# Mutating a minibinder against a NUDIX hydrolase

The target is a NUDIX hydrolase from Bacteroidota.

Target sequence: MQRFNIRVYGICLNERNEVLLSDESYRNLNFTKFPGGGLEFGEGMIDCLNREFQEEFNLAIEVGELFYLTDFFQVSAFSDKDQVISVYYLIQANLDSLDELVRNQSSEEKLHWVNLSKLKEDLLTFPIDKIVVKQIINYQ

Starting binder, the first template: NSLRGLLFDLQEFIAVLIEEVKQTNSDEEIIRKLESLAEQMAFLARKGSDEGMTPEEEAEFERLMDQFVALLEKARS

A model of the two together, with the target as the first chain:
């Protein structure tokens, strides 16, 4: 029962040269990633990002250019029958709203800014996010 | 904002954590136990993603996660 699992993420840069990351915790496990989530049947990838940010943060966003997608085979930790495709878009949102979200920490997910001059792979937990960090640094 | 919203990321992180333990700890029994817990959690997470979890399945996932975290701490010490 093989299937695709499409994950869609946002890369949000602000006028202070900072990128938005999400810190999540569960049972003393802590990880840092780009915010986003799973594509559902019946929606497009831009719809998915809008939905994820509305659901998680009650935040309207503007989805911009496609930045990166995985072009190599990757399997999900769920099952060797799930193939993952990871997709990253540049996004924008109202900066005051984003700064308010950063100040209002939730128990499950904390947004924070990282200055691009300090951005490096080891700040991100997941291997694909580390690749994306390299792309962001090289693009600058 | 719940377990369902985190299921994919948790399973990917569990795989990252096991790989890190393999690089720093040669205790094959601890690694085997971590992998067994991860497999059981992955089964529940995939089913939960497809069909939702029952309260009993959620409780089992939480129990497995507690065992995984405890064993992980032992492997790091």
């Amino acid at each position: 029962m093989q299937r695709f699992n499409i994950r869609v993420y946002g890369i949000c840069l602000n006028e202070r040269n900072e990128v938005l990351l999400s810190d999540e915790s569960y049972r003393n496990l802590n990880f840092t990633k780009f915010p986003g989530g799973g594509l559902e049947f019946g929606e497009g990838m831009i719809d998915c990002l809008n939905r994820e940010f509305q659901e998680e943060f009650n935040l309207a966003i503007e989805v911009g250019e496609l930045f990166y997608l995985t072009d190599f085979f990757q399997v999900s930790a769920f099952s060797d029958k799930d193939q993952v495709i990871s997709v990253y878009y540049l996004i924008q949102a109202n900066l005051d709203s984003l700064d308010e979200l950063v100040r209002n920490q939730s128990s499950e997910e904390k947004l924070h800014w990282v200055n691009l001059s300090k951005l490096k792979e080891d700040l991100l937990t997941f291997p694909i996010d580390k690749i994306v960090v390299k792309q962001i640094i090289n693009y600058q | 904002n719940s377990l369902r919203g985190l299921l994919f990321d948790l399973q990917e992180f569990i795989a990252v954590l096991i790989e890190e333990v393999k690089q720093t700890n040669s205790d094959e029994e601890i690694i085997r136990k971590l992998e067994s817990l991860a497999e059981q959690m992955a089964f529940l997470a995939r089913k939960g993603s497809d069909e939702g979890m029952t309260p009993e399945e959620e409780a089992e996932f939480e129990r497995l996660m507690d065992q995984f975290v405890a064993l992980l701490e032992k492997a790091r010490s």

All structures and binding effects described here are computed predictions, not measurements.

## Step 1

The binder receives asparagine in place of Asp9, glutamate in place of Ala45 and tyrosine in place of Phe61. Asp9 forms a salt bridge with target Lys33, near the like-charged target Glu24; the other two graze target Phe78 and Tyr26, respectively.

Applied to the template, these mutations are predicted to disfavor binding. Asn9 still lies against target Phe31 and Lys33, while Glu45 and Tyr61 add no contact. Losing the salt bridge may cost more than relieving the repulsion saves.

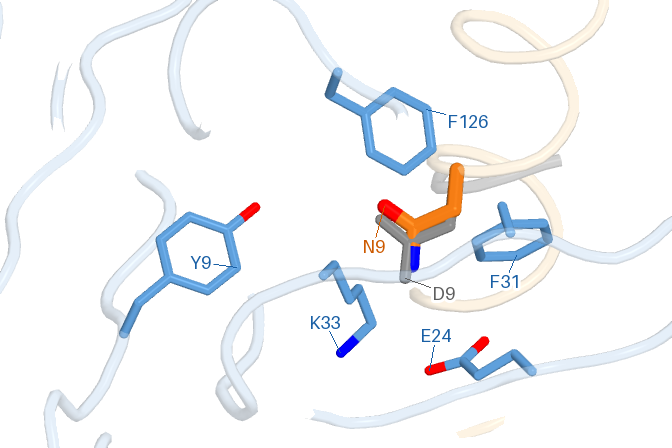
Asparagine (orange) in place of Asp9 (gray), with target Tyr9, Glu24, Phe31 and Lys33 (blue). Each close-up shows one of several predicted models, with close polar atoms joined by dashes; only those that persist from model to model count as bonds in the text.

## Step 2

Tyrosine goes in place of Asn1, which skims target Glu56 and Glu108, and leucine in place of Ala42, which touches target Phe78.

The variant is expected to bind less strongly than the template. Tyr1 meets target Glu108 and Leu42 reaches target Lys81, but binder Glu12 loses its hydrogen bond to the backbone of target Ala77. The added bulk may shift the binder's seating.

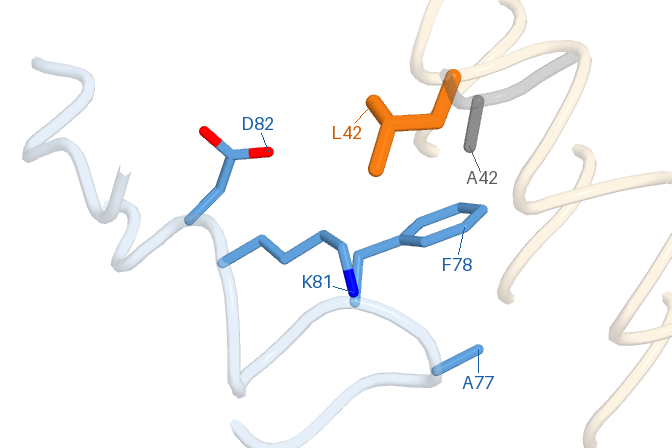
Leucine in place of Ala42, with target Phe78 and Lys81.

## Step 3

Helix 1 takes arginine in place of Leu6 and isoleucine in place of Leu10. Leu6 only brushes target Glu24, Tyr26 and Phe31, while Leu10 rests on that tyrosine.

Once both are introduced, the design becomes a far tighter binder in the model, and it is the new template. Arg6 donates a hydrogen bond to the backbone of target Ser25, and Ile10 keeps the tyrosine contact. A long polar side chain plausibly suits this polar edge better than leucine, though either mutation could contribute.

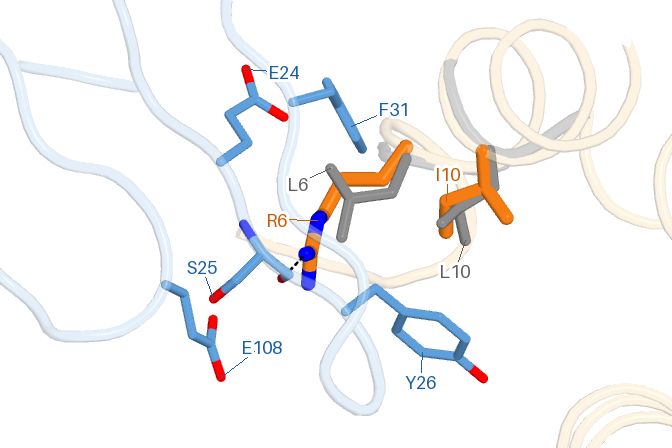
Arginine in place of Leu6 and isoleucine in place of Leu10, with target Ser25 and Tyr26.

## Step 4

The mutations are tryptophan in place of Phe8, glycine in place of Ala45 and leucine in place of Arg46. Phe8 sits among target Arg7, Phe78 and Val84, and Ala45 touches target Phe78. Arg46 pairs with target Asp82 and hydrogen-bonds to the backbone of target Met1.

According to the prediction, the binder is now worse at holding the target. Trp8 reaches more target residues, but Gly45 loses contact and Leu46 makes neither polar bond. Those losses on helix 2 probably outweigh any gain from the larger ring.

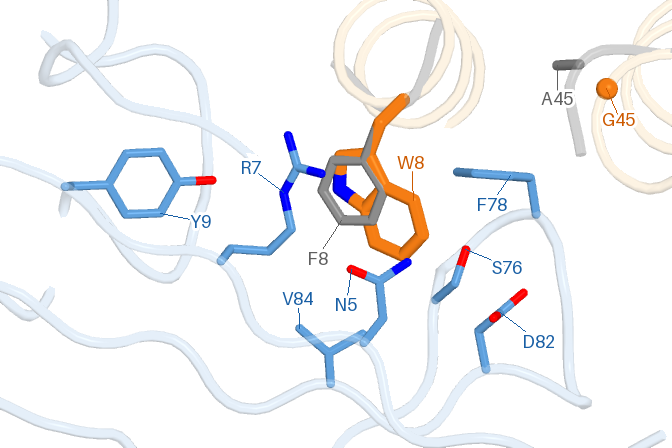
Tryptophan in place of Phe8 and glycine in place of Ala45, with target Arg7, Phe78 and Val84.

## Step 5

Tryptophan in place of Phe8 returns, with aspartate in place of Glu12 and serine in place of Asp66. Phe8 and Glu12 hold the target loop at Phe78 and Ala77; Asp66 pairs with target Arg27.

The computed effect on binding, judged against the template, is a large reduction. Trp8 touches only target Asn5 and Arg7, Asp12 turns to that same arginine, and Ser66 offers target Arg27 just a hydrogen bond. A loosened grip on the loop is one likely cause.

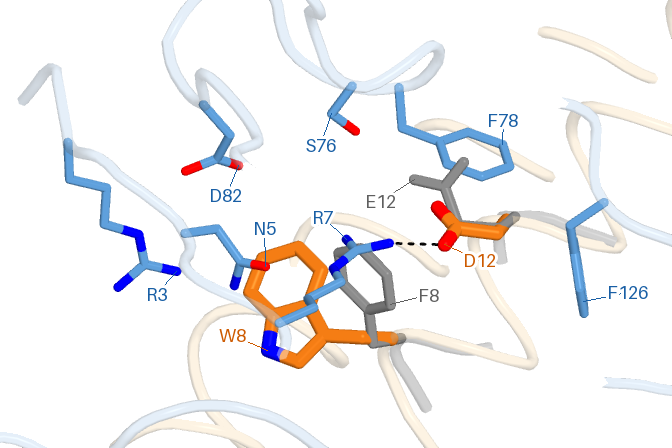
Tryptophan in place of Phe8 and aspartate in place of Glu12, with target Asn5, Arg7 and Phe78.

## Step 6

This step puts phenylalanine in place of Leu3, lysine in place of Arg6 and methionine in place of Gln11. On the target, the old residues contact Tyr26, the Ser25 backbone and the Ala77–Phe78 pair, respectively.

Applied to the template, the set is roughly neutral for predicted binding and is not kept. Phe3 and Met11 stay on target Tyr26 and Phe78. Lys6 trades the backbone bond for a salt bridge with target Glu108, perhaps an even exchange.

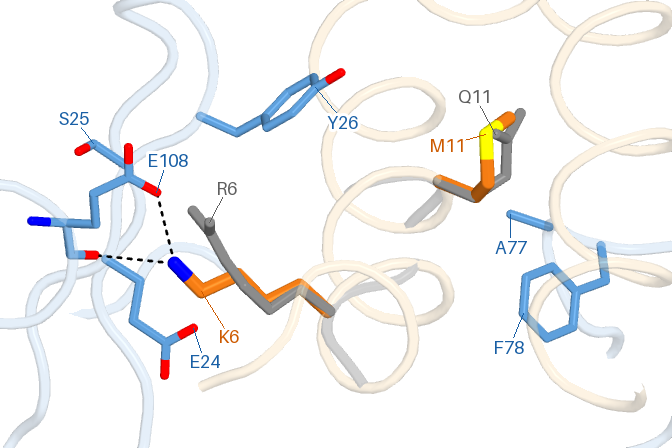
Lysine in place of Arg6 and methionine in place of Gln11, with target Ser25, Phe78 and Glu108.

## Step 7

The binder takes valine in place of Phe8, tyrosine in place of Asp9 and tryptophan in place of Phe61. Their target partners include Phe78, Lys33 and Tyr26, in that order.

Assessed in the model, this variant binds far less strongly than the template. Trp61 hydrogen-bonds to target Tyr26, but Val8 reaches only target Arg7, and the new tyrosine forms no salt bridge. Lost packing and lost charge pairing probably compound each other.

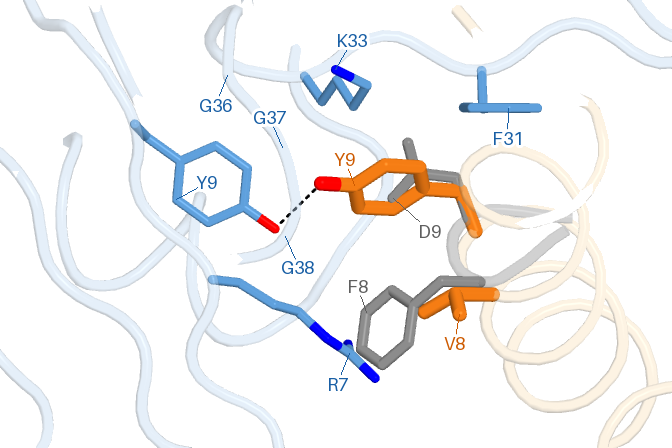
Valine in place of Phe8 and tyrosine in place of Asp9, with target Arg7, Tyr9, Phe31 and Lys33.

## Step 8

Valine goes in place of Ile18, which has no lasting target contact, and aspartate in place of Ser49, which touches target Phe78.

With these introduced, the design is predicted to be neither appreciably tighter nor weaker, and the template stands. Val18 stays out of the interface, while Asp49 gains salt bridges to target Arg3 and Arg7. The cost of stripping water from these charges may cancel their attraction.

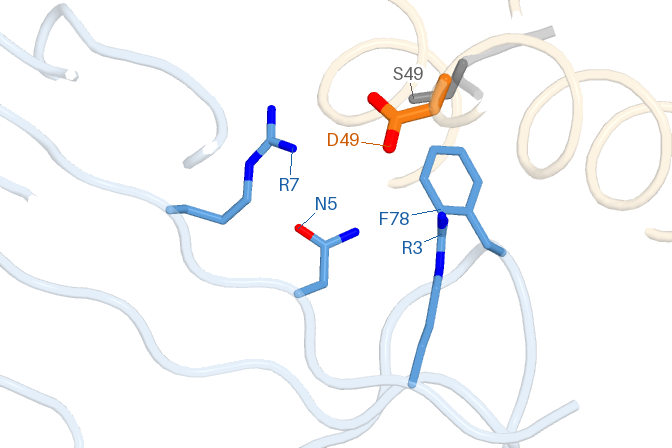
Aspartate in place of Ser49, with target Arg3, Arg7 and Phe78.

## Step 9

Next come glycine in place of Arg6 and methionine in place of Glu12. The old side chains hydrogen-bond to the target backbone at Ser25 and Ala77, respectively.

According to the prediction, the pair makes the binder worse at holding the target. Gly6 loses contact and Met12 retains only target Phe126. The missing backbone bonds are a likely cause, and glycine may also destabilize the helix.

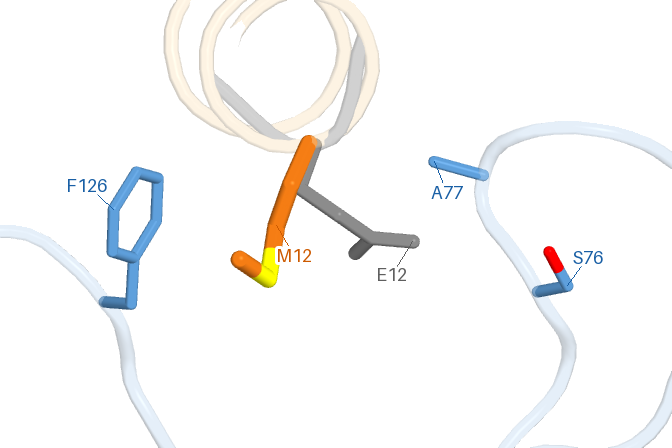
Methionine in place of Glu12, with target Ser76, Ala77 and Phe126.

## Step 10

Phenylalanine stands in place of Leu7, which grazes target Phe78, and isoleucine in place of Arg46, the partner of target Met1 and Asp82.

Judged against the template, the predicted effect is a large reduction in binding. Both new residues lean on target Phe78, but the arginine's hydrogen bond and salt bridge vanish. Nonpolar contact seems a poor substitute for them.

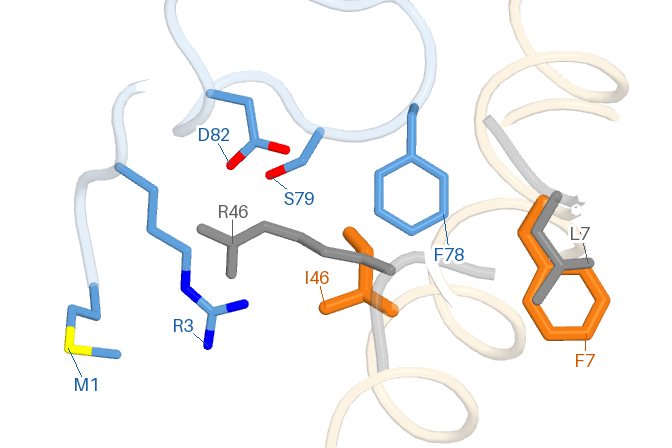
Phenylalanine in place of Leu7 and isoleucine in place of Arg46, with target Met1, Phe78 and Asp82.

## Step 11

Helix 1 receives methionine in place of Phe8 and asparagine in place of Val16. Phe8 contacts target Arg7, Phe78 and Val84; Val16 skims target Thr125, Phe126 and Pro127.

Applied to the template, these mutations strongly disfavor modelled binding. Met8 keeps only target Phe78, and Asn16 remains peripheral. A flexible chain probably fills this site less well than a flat ring.

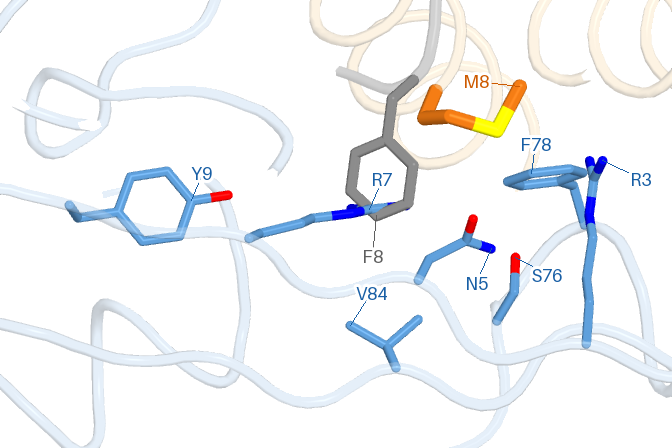
Methionine in place of Phe8, with target Arg7, Phe78 and Val84.

## Step 12

The mutations are tryptophan in place of Phe8, aspartate in place of Arg46 and tryptophan in place of Ser49. All three old residues touch target Phe78, and Arg46 also pairs with target Asp82.

The variant is computed to bind less strongly than the template. Trp8 spreads widely, Trp49 meets target Arg3 and Asn5, and Asp46 pairs with target Arg3 and Lys81. However, Asp46 also lies near target Asp82, so repulsion may replace a useful attraction.

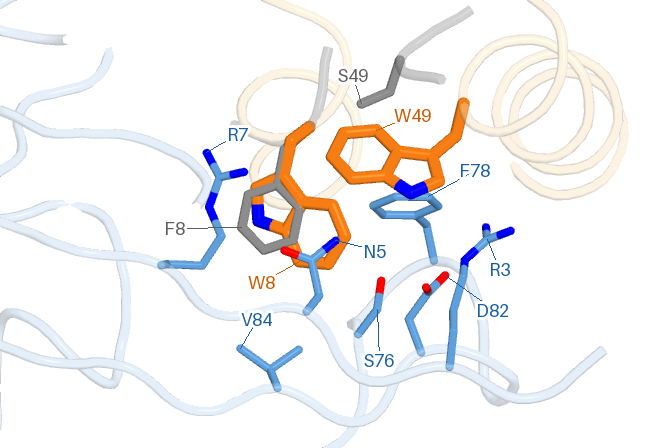
Tryptophan in place of both Phe8 and Ser49, with target Arg3, Asn5, Arg7 and Phe78.

## Step 13

Leucine goes in place of Gln11, which touches target Ala77 and Phe78, and asparagine in place of Phe13, which covers target Leu29, Asn30, Phe31, Thr125 and Phe126.

Once these are introduced, the design becomes a weaker binder in the prediction. Leu11 keeps only target Phe78, and Asn13 only target Phe31 and Phe126. Reduced packing may be responsible, along with a polar amide placed against aromatic rings.

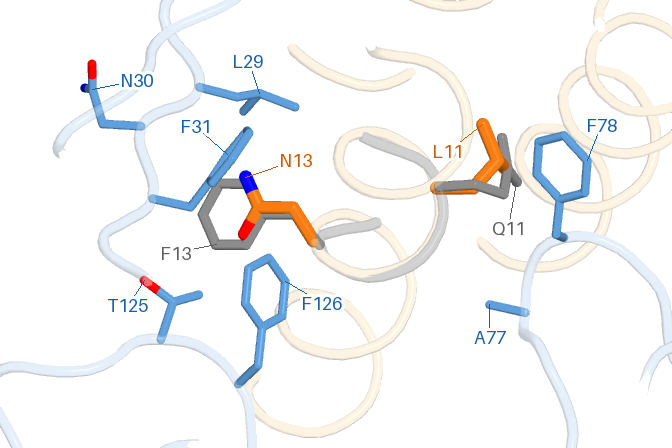
Leucine in place of Gln11 and asparagine in place of Phe13, with target Phe31, Phe78 and Phe126.

## Step 14

The binder takes arginine in place of Asn1, alanine in place of Phe13 and valine in place of Met65. Asn1 hardly reaches target Glu108, Phe13 covers the patch around target Phe31 and Phe126, and Met65 lies on target Tyr26, Arg27 and Leu29.

According to the prediction, these mutations make the binder better at holding the target, and all three enter the template. Arg1 forms salt bridges with target Glu24, Glu52, Glu56 and Glu109 and hydrogen-bonds to the backbone of target Gly36. Ala13 and Val65 cover less surface, but binder Ile14 and Phe68 now meet target Leu29. Matching the acidic cluster is a plausible source of the gain, although no variant isolates it.

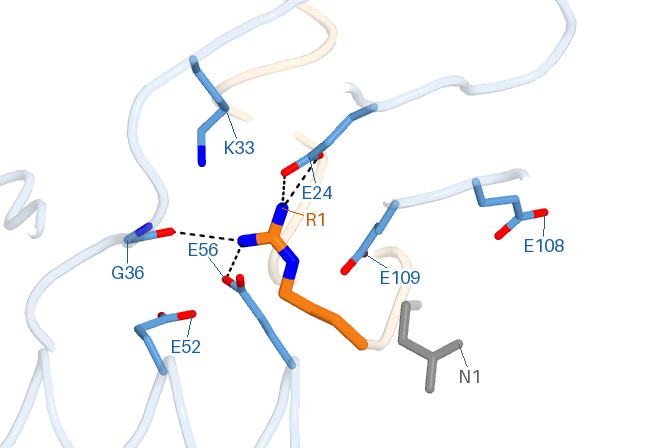
Arginine in place of Asn1, with target Glu24, Gly36, Glu52, Glu56 and Glu109.

## Step 15

This step puts methionine in place of Ile10, histidine in place of Gln11 and lysine in place of Arg46. Ile10 touches target Tyr26 and Phe31, Gln11 touches target Ala77 and Phe78, and Arg46 bonds to target Met1 and Asp82.

The expected effect, relative to the template, is a large reduction in binding. Met10 and His11 keep some packing, but Lys46 merely brushes target Phe78, and binder Arg1 loses most of its salt bridges. Positive charge alone may not replace arginine's broad, hydrogen-bonding guanidinium group.

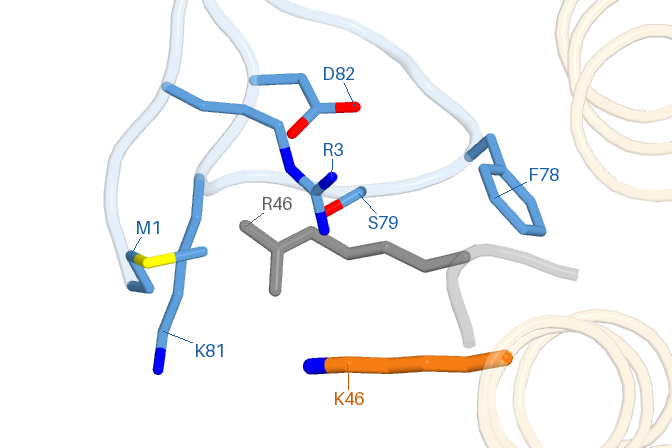
Lysine in place of Arg46, with target Met1, Phe78 and Asp82.

## Step 16

Aspartate goes in place of both Glu12, which bonds to the backbone of target Ala77, and Glu62, which rests on target Arg27.

Applied to the template, the pair is predicted to disfavor binding. Asp62 gains polar bonds to target Tyr26 and Arg27, while Asp12 again leaves target Ala77 for target Arg7. One methylene shorter than glutamate, it probably cannot reach that backbone.

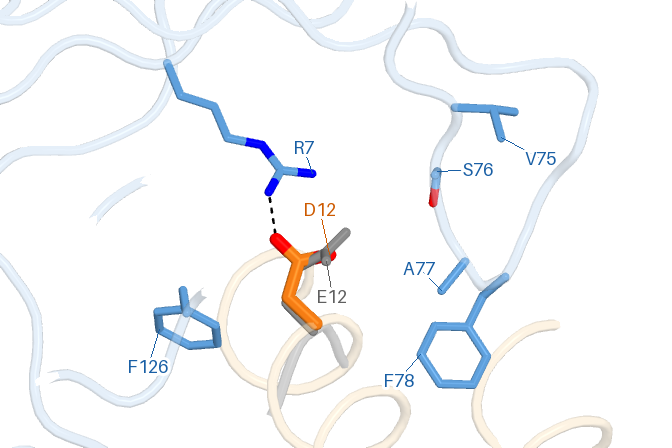
Aspartate in place of Glu12, with target Arg7, Ala77 and Phe126.

## Step 17

The binder receives lysine in place of Ala15, which grazes target Ala77, and alanine in place of its own Ser77, which has no stable target contact.

With both introduced, predicted binding is about as tight as before, and the template is retained. Lys15 lies on target Ala77 and hydrogen-bonds to the backbone of target Val75; the binder's terminus stays free. Immobilizing a flexible lysine may offset the new bond.

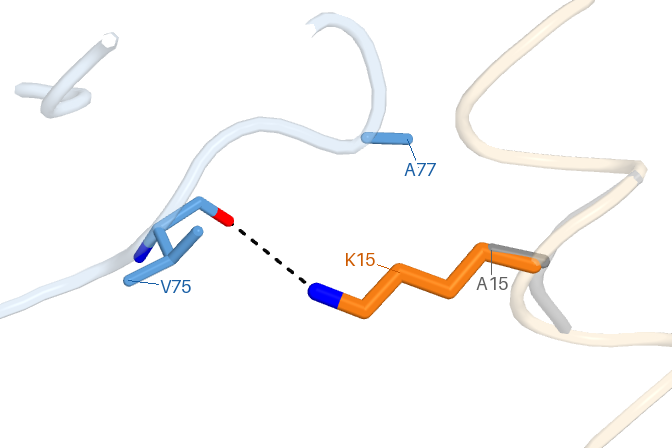
Lysine in place of Ala15, with target Val75 and Ala77.

## Step 18

Leucine goes in place of Asp9, which in this template pairs with target Arg7 and Lys33, and tyrosine in place of Ile10, which touches target Tyr26 and Phe31.

According to the prediction, the binder becomes far worse at holding the target. Both positions keep their packing partners, but the aspartate's salt bridges disappear, as does the bond from binder Arg6 to target Ser25. Lost charge and crowding by the tyrosine may both contribute.

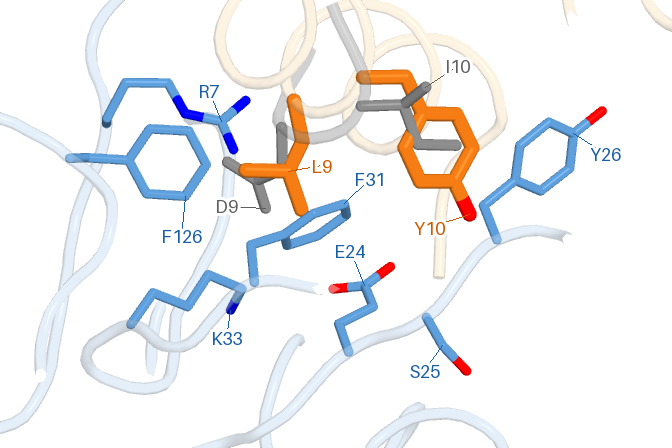
Leucine in place of Asp9 and tyrosine in place of Ile10, with target Arg7, Tyr26, Phe31 and Lys33.

## The resulting design

The best design is the template from step 14: RSLRGRLFDIQEAIAVLIEEVKQTNSDEEIIRKLESLAEQMAFLARKGSDEGMTPEEEAEFERLVDQFVALLEKARS

It carries Arg1, Arg6, Ile10, Ala13 and Val65. Its interface is confidently modelled, and it is predicted to bind far better than the starting binder.

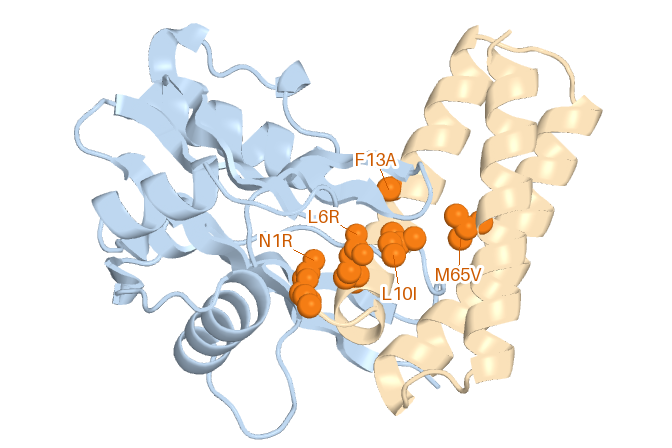
The whole complex, with the target pale blue, the binder pale orange and side chains that differ from the start as orange spheres.

## What this target wants from a binder

Because every step combines mutations, preferences at single positions are inferences. The predictions favor arginine at binder positions 1 and 6, facing the target's glutamates and Ser25 backbone; lysine appears tolerable at 6. Along helix 1, they favor phenylalanine at 8 against target Arg7, Phe78 and Val84, aspartate at 9 for target Lys33, isoleucine at 10 against target Tyr26, and glutamate at 12 to reach the backbone of target Ala77. Position 13 can be as small as alanine, at least alongside binder Arg1 and Val65.

On helix 2, they favor arginine at 46 for target Met1 and Asp82, with small residues at 42, 45 and 49 around target Phe78. Helix 3 supplies nonpolar side chains for target Tyr26 and Leu29, and an acid at 66 for target Arg27.

The changes to avoid are replacing binder Phe8 or Arg46, neutralizing Asp9, and shortening Glu12 or making it nonpolar. Every variant with such a mutation has weaker predicted binding, even when the replacement is chemically similar or new contacts appear elsewhere.